A protein surface built from β-strands poses a two-part chemical problem. Its nonpolar side chains need covering, while any polar group buried along with them gives up water and needs a new partner. The site here mixes aromatic, aliphatic and glycine residues on strands with polar and charged groups, some in adjoining loops. It belongs to a Legionella protein classed with the opacity proteins and related surface antigens.

The target sequence, possibly one domain of that protein: MYKTTILLASSIGFLLSGSSLASSRDGVYGGIGLGGVSDSYSFRLNNLSTGGAFSKKPTEKSFLGGLFLGYGATNDLGFYLAGEIGTYLPRRSTTVNGVAGIYPGIPTFNDRLRVKDLVTFDLLPGYRFNETWLLYVRTGLSFSQLSFYQPATTVPTIDETENKVGGRIGLGLNYALTNNVGIGLDYFYTHYQELNTNQFGIDTNQKLSSNYLGISALYTI

The starting design, a 63-residue minibinder with two helices: DEEILRLIYLFFQDALKKYIEELAKDGDDDDAKIFYYVYIFLQIFFVIFFYGSELRRRRRRRR

In silico complex, binder last:
């Protein structure tokens, strides 16, 4: 252990001991999160001309990062409330490989299902047990883009992107490292509005629900 | 300050109610029910949260 490392650790310890209970994490804050997301799709495809049908329920697991900005306050009884706006990256996708029937000669296709969480808006009602620990419920809405892309093989290309709203519910735990710096563990579930399209006599239905678990770091001004 | 949070809460409450109504129209009753329970929880939390803030304001007025 080198002198620089010991000095930094001592500085962090000093900052923690100087914390004020009433104001340590009240106010404007910003931060980042990083975690894993599991996207559970339900996908159906109907060719109205032939009666052909296809369905699949792929699950795609990936990393997801987020940036957020919020404002929160604690009342006299220890209850906390914050409003938070965020954005999540990257756009997530999965490929669905399908055969449009059992019969020989029916074209195969590679469809892509995509989701991008453009903006999230959350309320974080919670309880501050002491100046260090905050437990909160996360509830909010995502304003997201869901898309369906089918590259042309034997039919015209289908490329459909729509703005959809997702409902968000979660739980989180925040640990104050200093008066200004905190780290957190955050879980949320998102249920998206369905994407329904009808192009070239083909009906598509795309349902998506997601589960996220990750860590965060935040700075309160 | 607390007024900012009150405004945020009111806008969010309305937006969440509309989302729940859209879920119910789409026949997604199980998820609509879950979000409705969250909506009720938020209403109760709102009363509790701002009651505590009101006690602080009343103490300041007495001084």
């Amino acid at each position: 252990m080198y002198k620089t490392t010991i000095l930094l650790a001592s500085s962090i310890g000093f900052l923690l001991s100087g914390s004020s209970l009433a104001s340590s994490r009240d106010g404007v804050y910003g931060g980042i999160g990083l975690g894993g997301v599991s996207d559970s799709y339900s996908f159906r495809l109907n060719n109205l001309s032939t009666g052909g049908a296809f369905s699949k329920k792929p699950t795609e697991k990936s990393f997801l990062g987020g940036l957020f900005l919020g404002y929160g306050a604690t009342n006299d009884l220890g209850f906390y409330l914050a409003g938070e706006i965020g954005t999540y990256l990257p756009r997530r996708s999965t490929t669905v490989n399908g055969v449009a029937g059992i019969y020989p000669g029916i074209p195969t296709f590679n469809d892509r299902l995509r989701v991008k969480d453009l903006v999230t808006f959350d309320l974080l009602p919670g309880y501050r047990f002491n100046e260090t620990w905050l437990l909160y419920v996360r509830t909010g809405l995502s304003f997201s883009q869901l898309s369906f892309y089918q590259p042309a093989t034997t039919v015209p290309t289908i490329d459909e992107t729509e703005n959809k709203v997702g409902g968000r519910i979660g739980l989180g735990l925040n640990y104050a490292l200093t008066n200004n710096v905190g780290i957190g563990l955050d879980y949320f579930y998102t249920h998206y509005q369905e994407l329904n399209t009808n192009q070239f006599g083909i009906d598509t239905n795309q349902k998506l629900s997601s589960n996220y678990l990750g860590i965060s770091a935040l700075y309160t001004i | 300050d607390e007024e900012i949070l009150r405004l945020i809460y009111l806008f969010f409450q309305d937006a969440l109610k509309k989302y729940i109504e859209e879920l119910a129209k789409d026949g997604d009753d199980d998820d609509a029910k879950i979000f409705y329970y969250v909506y009720i929880f938020l209403q109760i939390f709102f009363v509790i949260f701002f009651y505590g803030s009101e006690l602080r304001r009343r103490r300041r007025r007495r001084r």

All structures here are computed, and every statement about binding is inferred from them rather than measured. Each candidate is made from, and compared with, the best design so far, called the template. Substitutions are always in the binder.

## Candidate 1: F49→L and R56→N

Both positions lie in helix 2. F49 rests against target A73, N75, F79, Y80 and L81, with a backbone hydrogen bond to N75, while R56 forms a salt bridge with target D76.

The pair is predicted to weaken binding greatly, and the template stands. No reliable bound arrangement emerges. Losing the broad ring, the charge or both could be responsible.

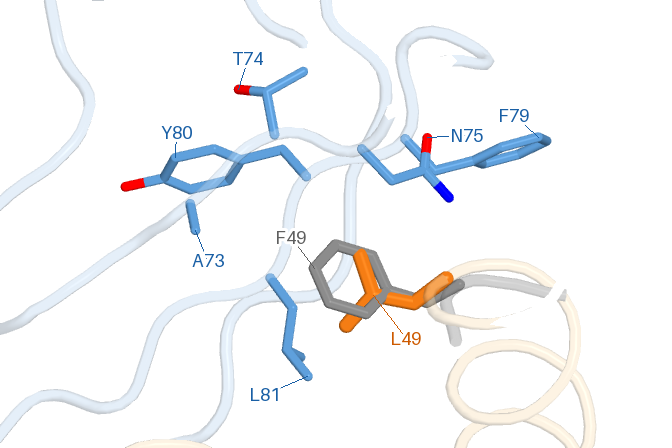
F49→L, with the candidate laid onto the template's pose near target A73, N75, F79 and L81; the old side chain is gray, the new one orange and the target's residues blue. Each close-up shows one of several predicted models, with close polar atoms joined by dashes; the text follows the consensus of the predictions, so the two can differ.

## Candidate 2: F45→Y

In helix 2, F45 lies against target F79, Y80, L81 and P125.

Adding the hydroxyl is predicted to strengthen binding, and this candidate becomes the template. Y45 keeps those neighbors and hydrogen-bonds to the backbone of target Y80 and G126, although binder F41 loses touch with target V137. The gain probably comes from adding polar partners without sacrificing the ring's packing.

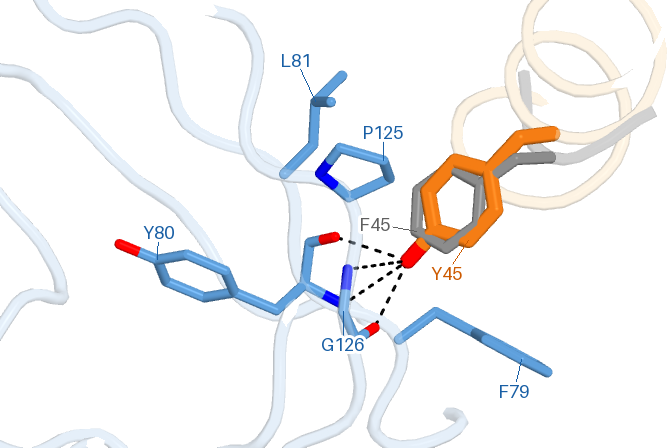
F45→Y beside target F79, Y80, L81, P125 and G126.

## Candidate 3: D26→Y and D31→E

D26, in helix 1, grazes target E194. D31, in helix 2, touches target H191 and hydrogen-bonds to both it and Y189.

Predicted binding is about the same, so neither substitution is kept. Y26 finds no lasting partner. E31 still touches H191 but hydrogen-bonds only to Y189, suggesting that the bond to the histidine is dispensable.

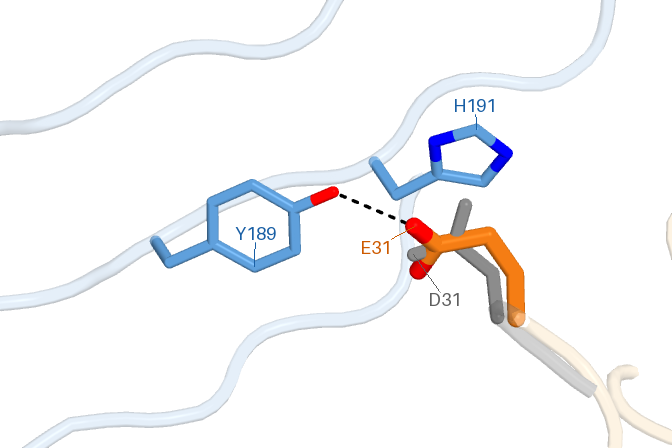
D31→E beside target Y189 and H191.

## Candidate 4: Y9→F and Y19→F

Each of these helix 1 residues gives up a hydroxyl. Y9 contacts target L123. Y19 covers target L141, V165, G166 and G167 and hydrogen-bonds to the backbone of G167 and H191.

Together the substitutions are predicted to strengthen binding, and both enter the template. F9 now reaches L81 as well as L123, while F19 keeps its packing without the hydrogen bonds. Plain rings may be cheaper to bury here, though neither substitution can be credited alone.

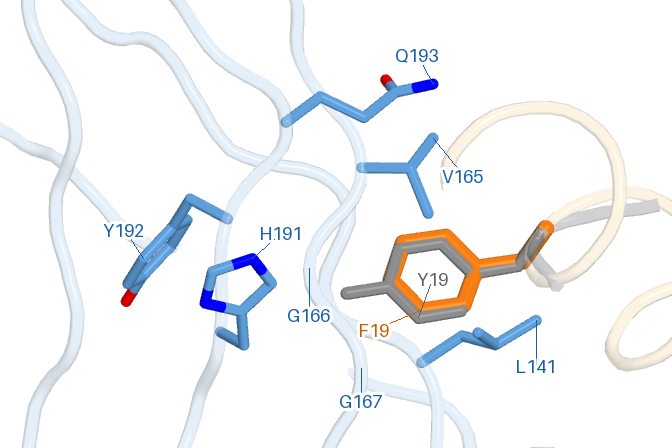
Y19→F among target L141, V165, G166, G167 and H191.

## Candidate 5: R63→Q

R63, the binder's last residue, has no persistent contact with the target.

Removing its charge leaves predicted binding essentially unchanged, and the template is retained. Q63 is equally unengaged, presumably too remote to matter.

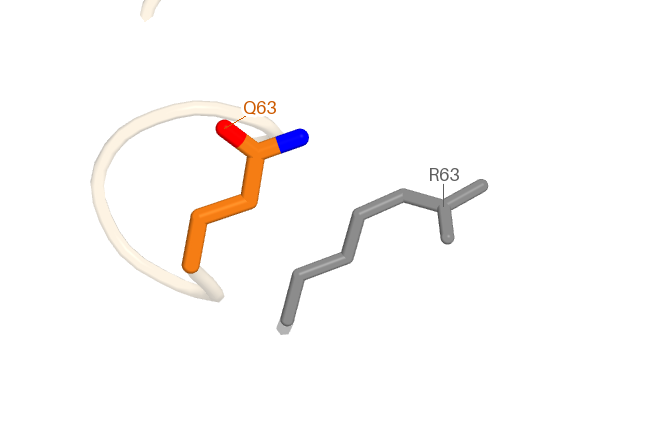
R63→Q, with the template laid onto the new pose and no target residue near enough to draw.

## Candidate 6: D26→S

This substitution replaces the helix 1 aspartate that brushes target E194 with a small neutral residue.

There is no appreciable change in predicted binding, and D26 stays. Serine makes no stable contact. Like the earlier tyrosine, it suggests that this position contributes little.

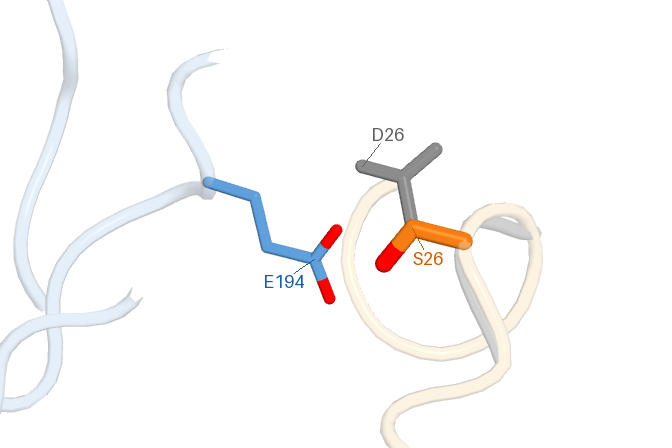
D26→S near target E194.

## Candidate 7: F49→S

Here the helix 2 ring that spans target A73, N75 and F79 through L81 is exchanged for serine.

The substitution is predicted to weaken binding drastically and is discarded. The binder has no dependable pose. Since nothing else changes, the result points to F49 as an anchor, probably because it covers a broad patch that a small polar side chain cannot.

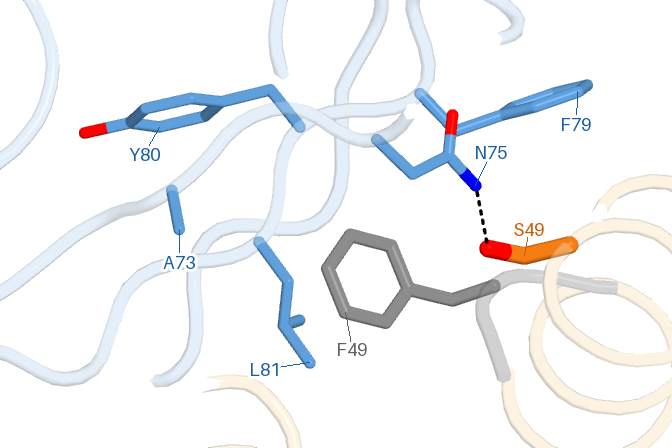
F49→S at the patch formed by target A73, N75, F79, Y80 and L81.

## Candidate 8: F9→S

F9, in helix 1, sits against target L81 and L123.

Predicted binding holds roughly level, and the template keeps F9. Serine only skims the leucines, and binder L42 loses contact with L123, but binder F46 now meets both. That neighboring ring may compensate for the missing one.

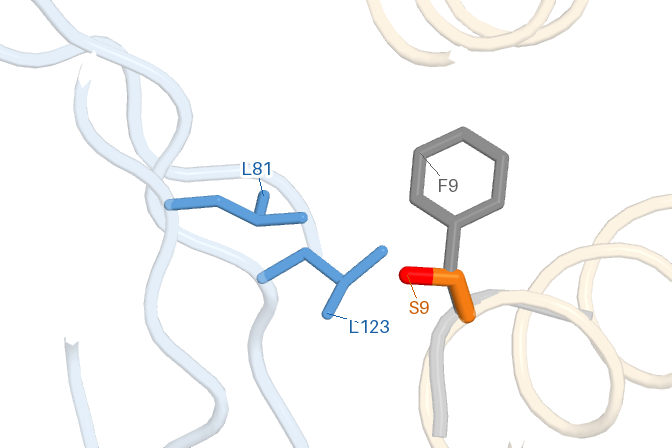
F9→S beside target L81 and L123.

## Candidate 9: D28→R

D28, in the loop between the helices, lies near the like charge of target E194.

Reversing the charge is predicted to weaken binding, so D28 remains. R28 forms no salt bridge or other lasting target contact, and binder D31 loses its hydrogen bond to target Y189. These contacts do not clearly explain the result. An opposite charge need not help merely because an acid is nearby.

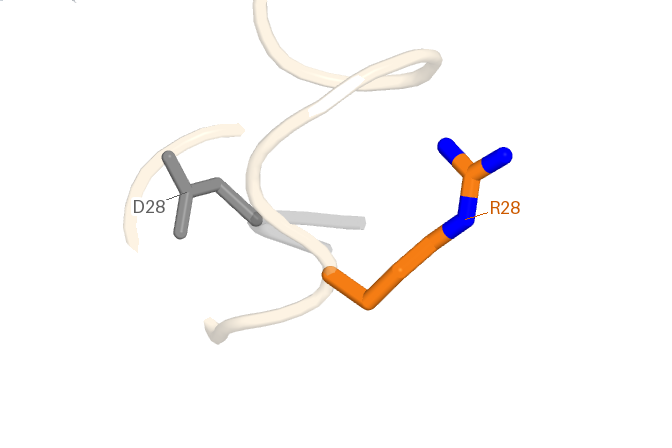
D28→R, with the template laid onto the new pose and no target residue within drawing range.

## Candidate 10: F35→Y

F35, in helix 2, lies over target G167, R168, I169 and H191.

This hydroxyl is predicted to weaken binding, and the template is unchanged. Y35 hydrogen-bonds to the G167 backbone but no longer touches R168. Binder F9 loses target L81 and D31 loses its bond to Y189, while L42 and Y45 gain contact with target P125 and Y80, respectively. The new bond may not repay the cost of burying the hydroxyl and shifting the fit.

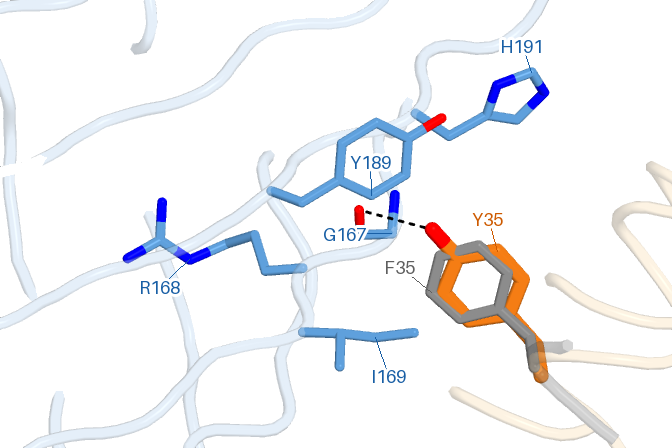
F35→Y among target G167, R168, I169, Y189 and H191.

## Candidate 11: F12→Q and S53→P

F12, in helix 1, contacts target F121, L123, T139 and G140. S53, in helix 2, has no regular target partner.

The combination is predicted to strengthen binding, and both substitutions are carried forward. Q12 gives up T139 and G140 but stays against F121 and L123, adding a hydrogen bond to the F121 backbone. P53 nestles against target N75, D76 and L77. Binder R56 gains contact with L77, and R57 takes over its salt bridge to D76. The amide's bond, the closer fit to the target loop or both may account for the gain.

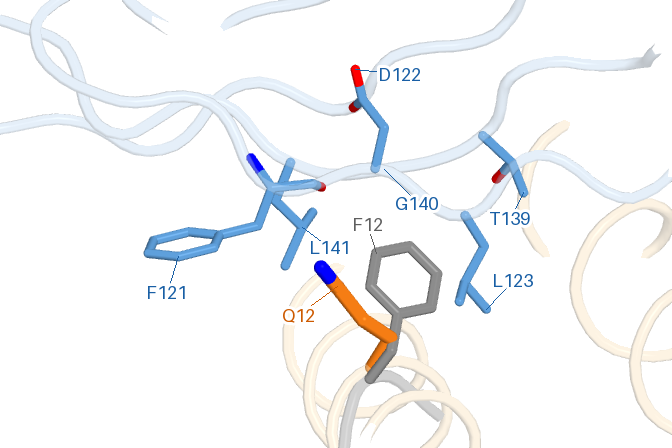
F12→Q beside target F121, L123, T139 and G140.

## Candidate 12: F9→V and F49→V

Valine replaces both F9, which touches target L81 and L123, and F49, which covers the patch around target N75 and F79.

The pair is predicted to weaken binding severely and is dropped. No credible bound pose is found. Position 49 is the likelier cause, because serine alone is tolerated at 9 but not at 49. A short branched side chain probably cannot replace the ring's reach.

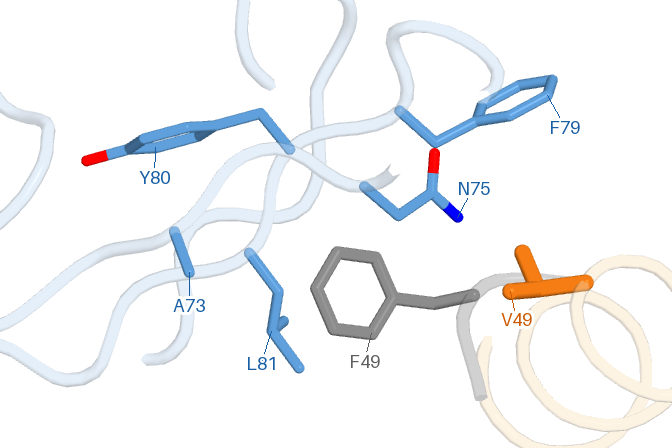
F49→V, with the candidate laid onto the template's pose near target A73, N75, F79, Y80 and L81.

## Candidate 13: I4→L and I48→L

I4, in helix 1, makes no consistent target contact. I48, in helix 2, leans on target F79.

The exchange of isomers makes little difference to predicted binding, and both isoleucines stay. L4 reaches target Y71, L48 keeps F79 and adds a backbone hydrogen bond to N75, and binder L5 picks up target L81. Extra contacts evidently need not add up to a predicted gain.

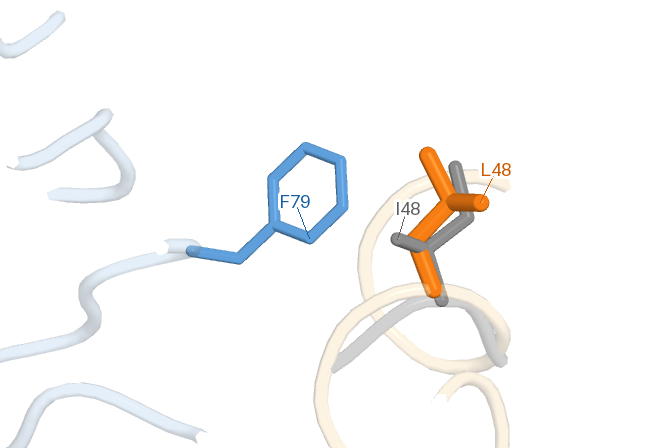
I48→L beside target F79.

## Candidate 14: D31→A

In the current template, D31 of helix 2 hydrogen-bonds to target Y189 and touches H191.

Trimming it to alanine is predicted to strengthen binding, making this the new template. A31 still touches H191, although the hydrogen bond is gone and binder L23 loses its own contact with H191. Desolvating a carboxylate may cost more than the bond returns, which would also fit the lack of gain with glutamate. Alanine's preference for helices may help too.

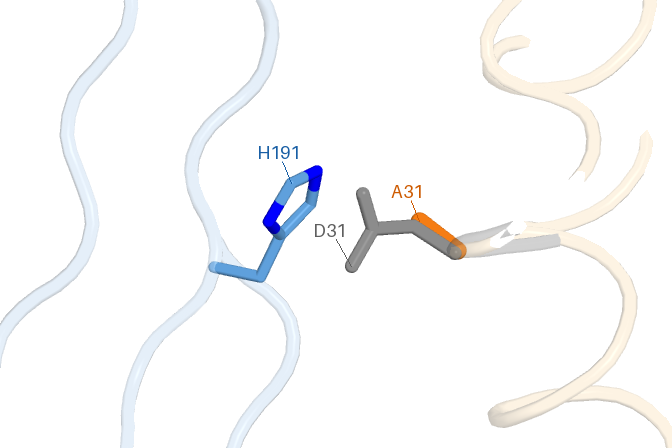
D31→A beside target H191, with the previous template laid onto the new pose.

## Candidate 15: I4→L and Q12→Y

Both positions are in helix 1. I4 now just brushes target Y71, while Q12 touches target F121 and L123 and hydrogen-bonds to the F121 backbone.

Predicted binding scarcely moves, and neither substitution is adopted. L4 settles against Y71. Y12 leaves F121, contacts L123, T139, G140 and L141, and hydrogen-bonds to T139 and the G140 backbone. Binder L42 also gains target T139. Position 12 seems to trade one workable set of partners for another.

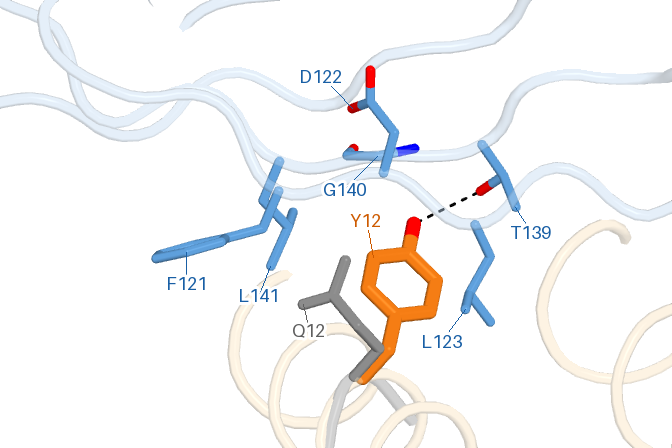
Q12→Y among target F121, L123, T139, G140 and L141.

## The resulting design

The best design overall is candidate 14: DEEILRLIFLFQQDALKKFIEELAKDGDDDAAKIFYYVYIFLQIYFVIFFYGPELRRRRRRRR

It carries Y9→F, F12→Q, Y19→F, D31→A, F45→Y and S53→P. Its interface is modelled with confidence, and it is predicted to bind far more strongly than the starting design.

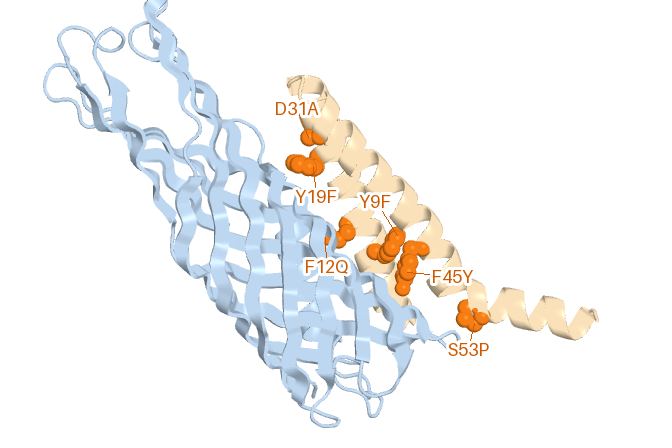
The whole final complex, with the target pale blue, the binder pale orange and the side chains that differ from the start as orange spheres.

## What the target asks of a binder

The predictions favor aromatic rings spread across the strands. The clearest requirement is F49, over target A73, N75 and F79 through L81. Tyrosine suits position 45, where it reaches the backbone of target Y80 and G126, whereas phenylalanine is preferred at 35, over target G167, I169 and H191. Alanine is favored over aspartate at 31, beside H191.

Other preferences rest on paired substitutions: F9 with F19, and Q12 with P53, which meets the target's D76 loop. Positions 9 and 12 accept quite different side chains, while 4, 26, 48 and 63 appear indifferent to those tried.

The predictions argue against shrinking F49, adding a hydroxyl at 35 or placing arginine at 28. They favor a polar group where it finds a partner while preserving the surrounding packing, since a hydrogen bond alone does not assure stronger predicted binding.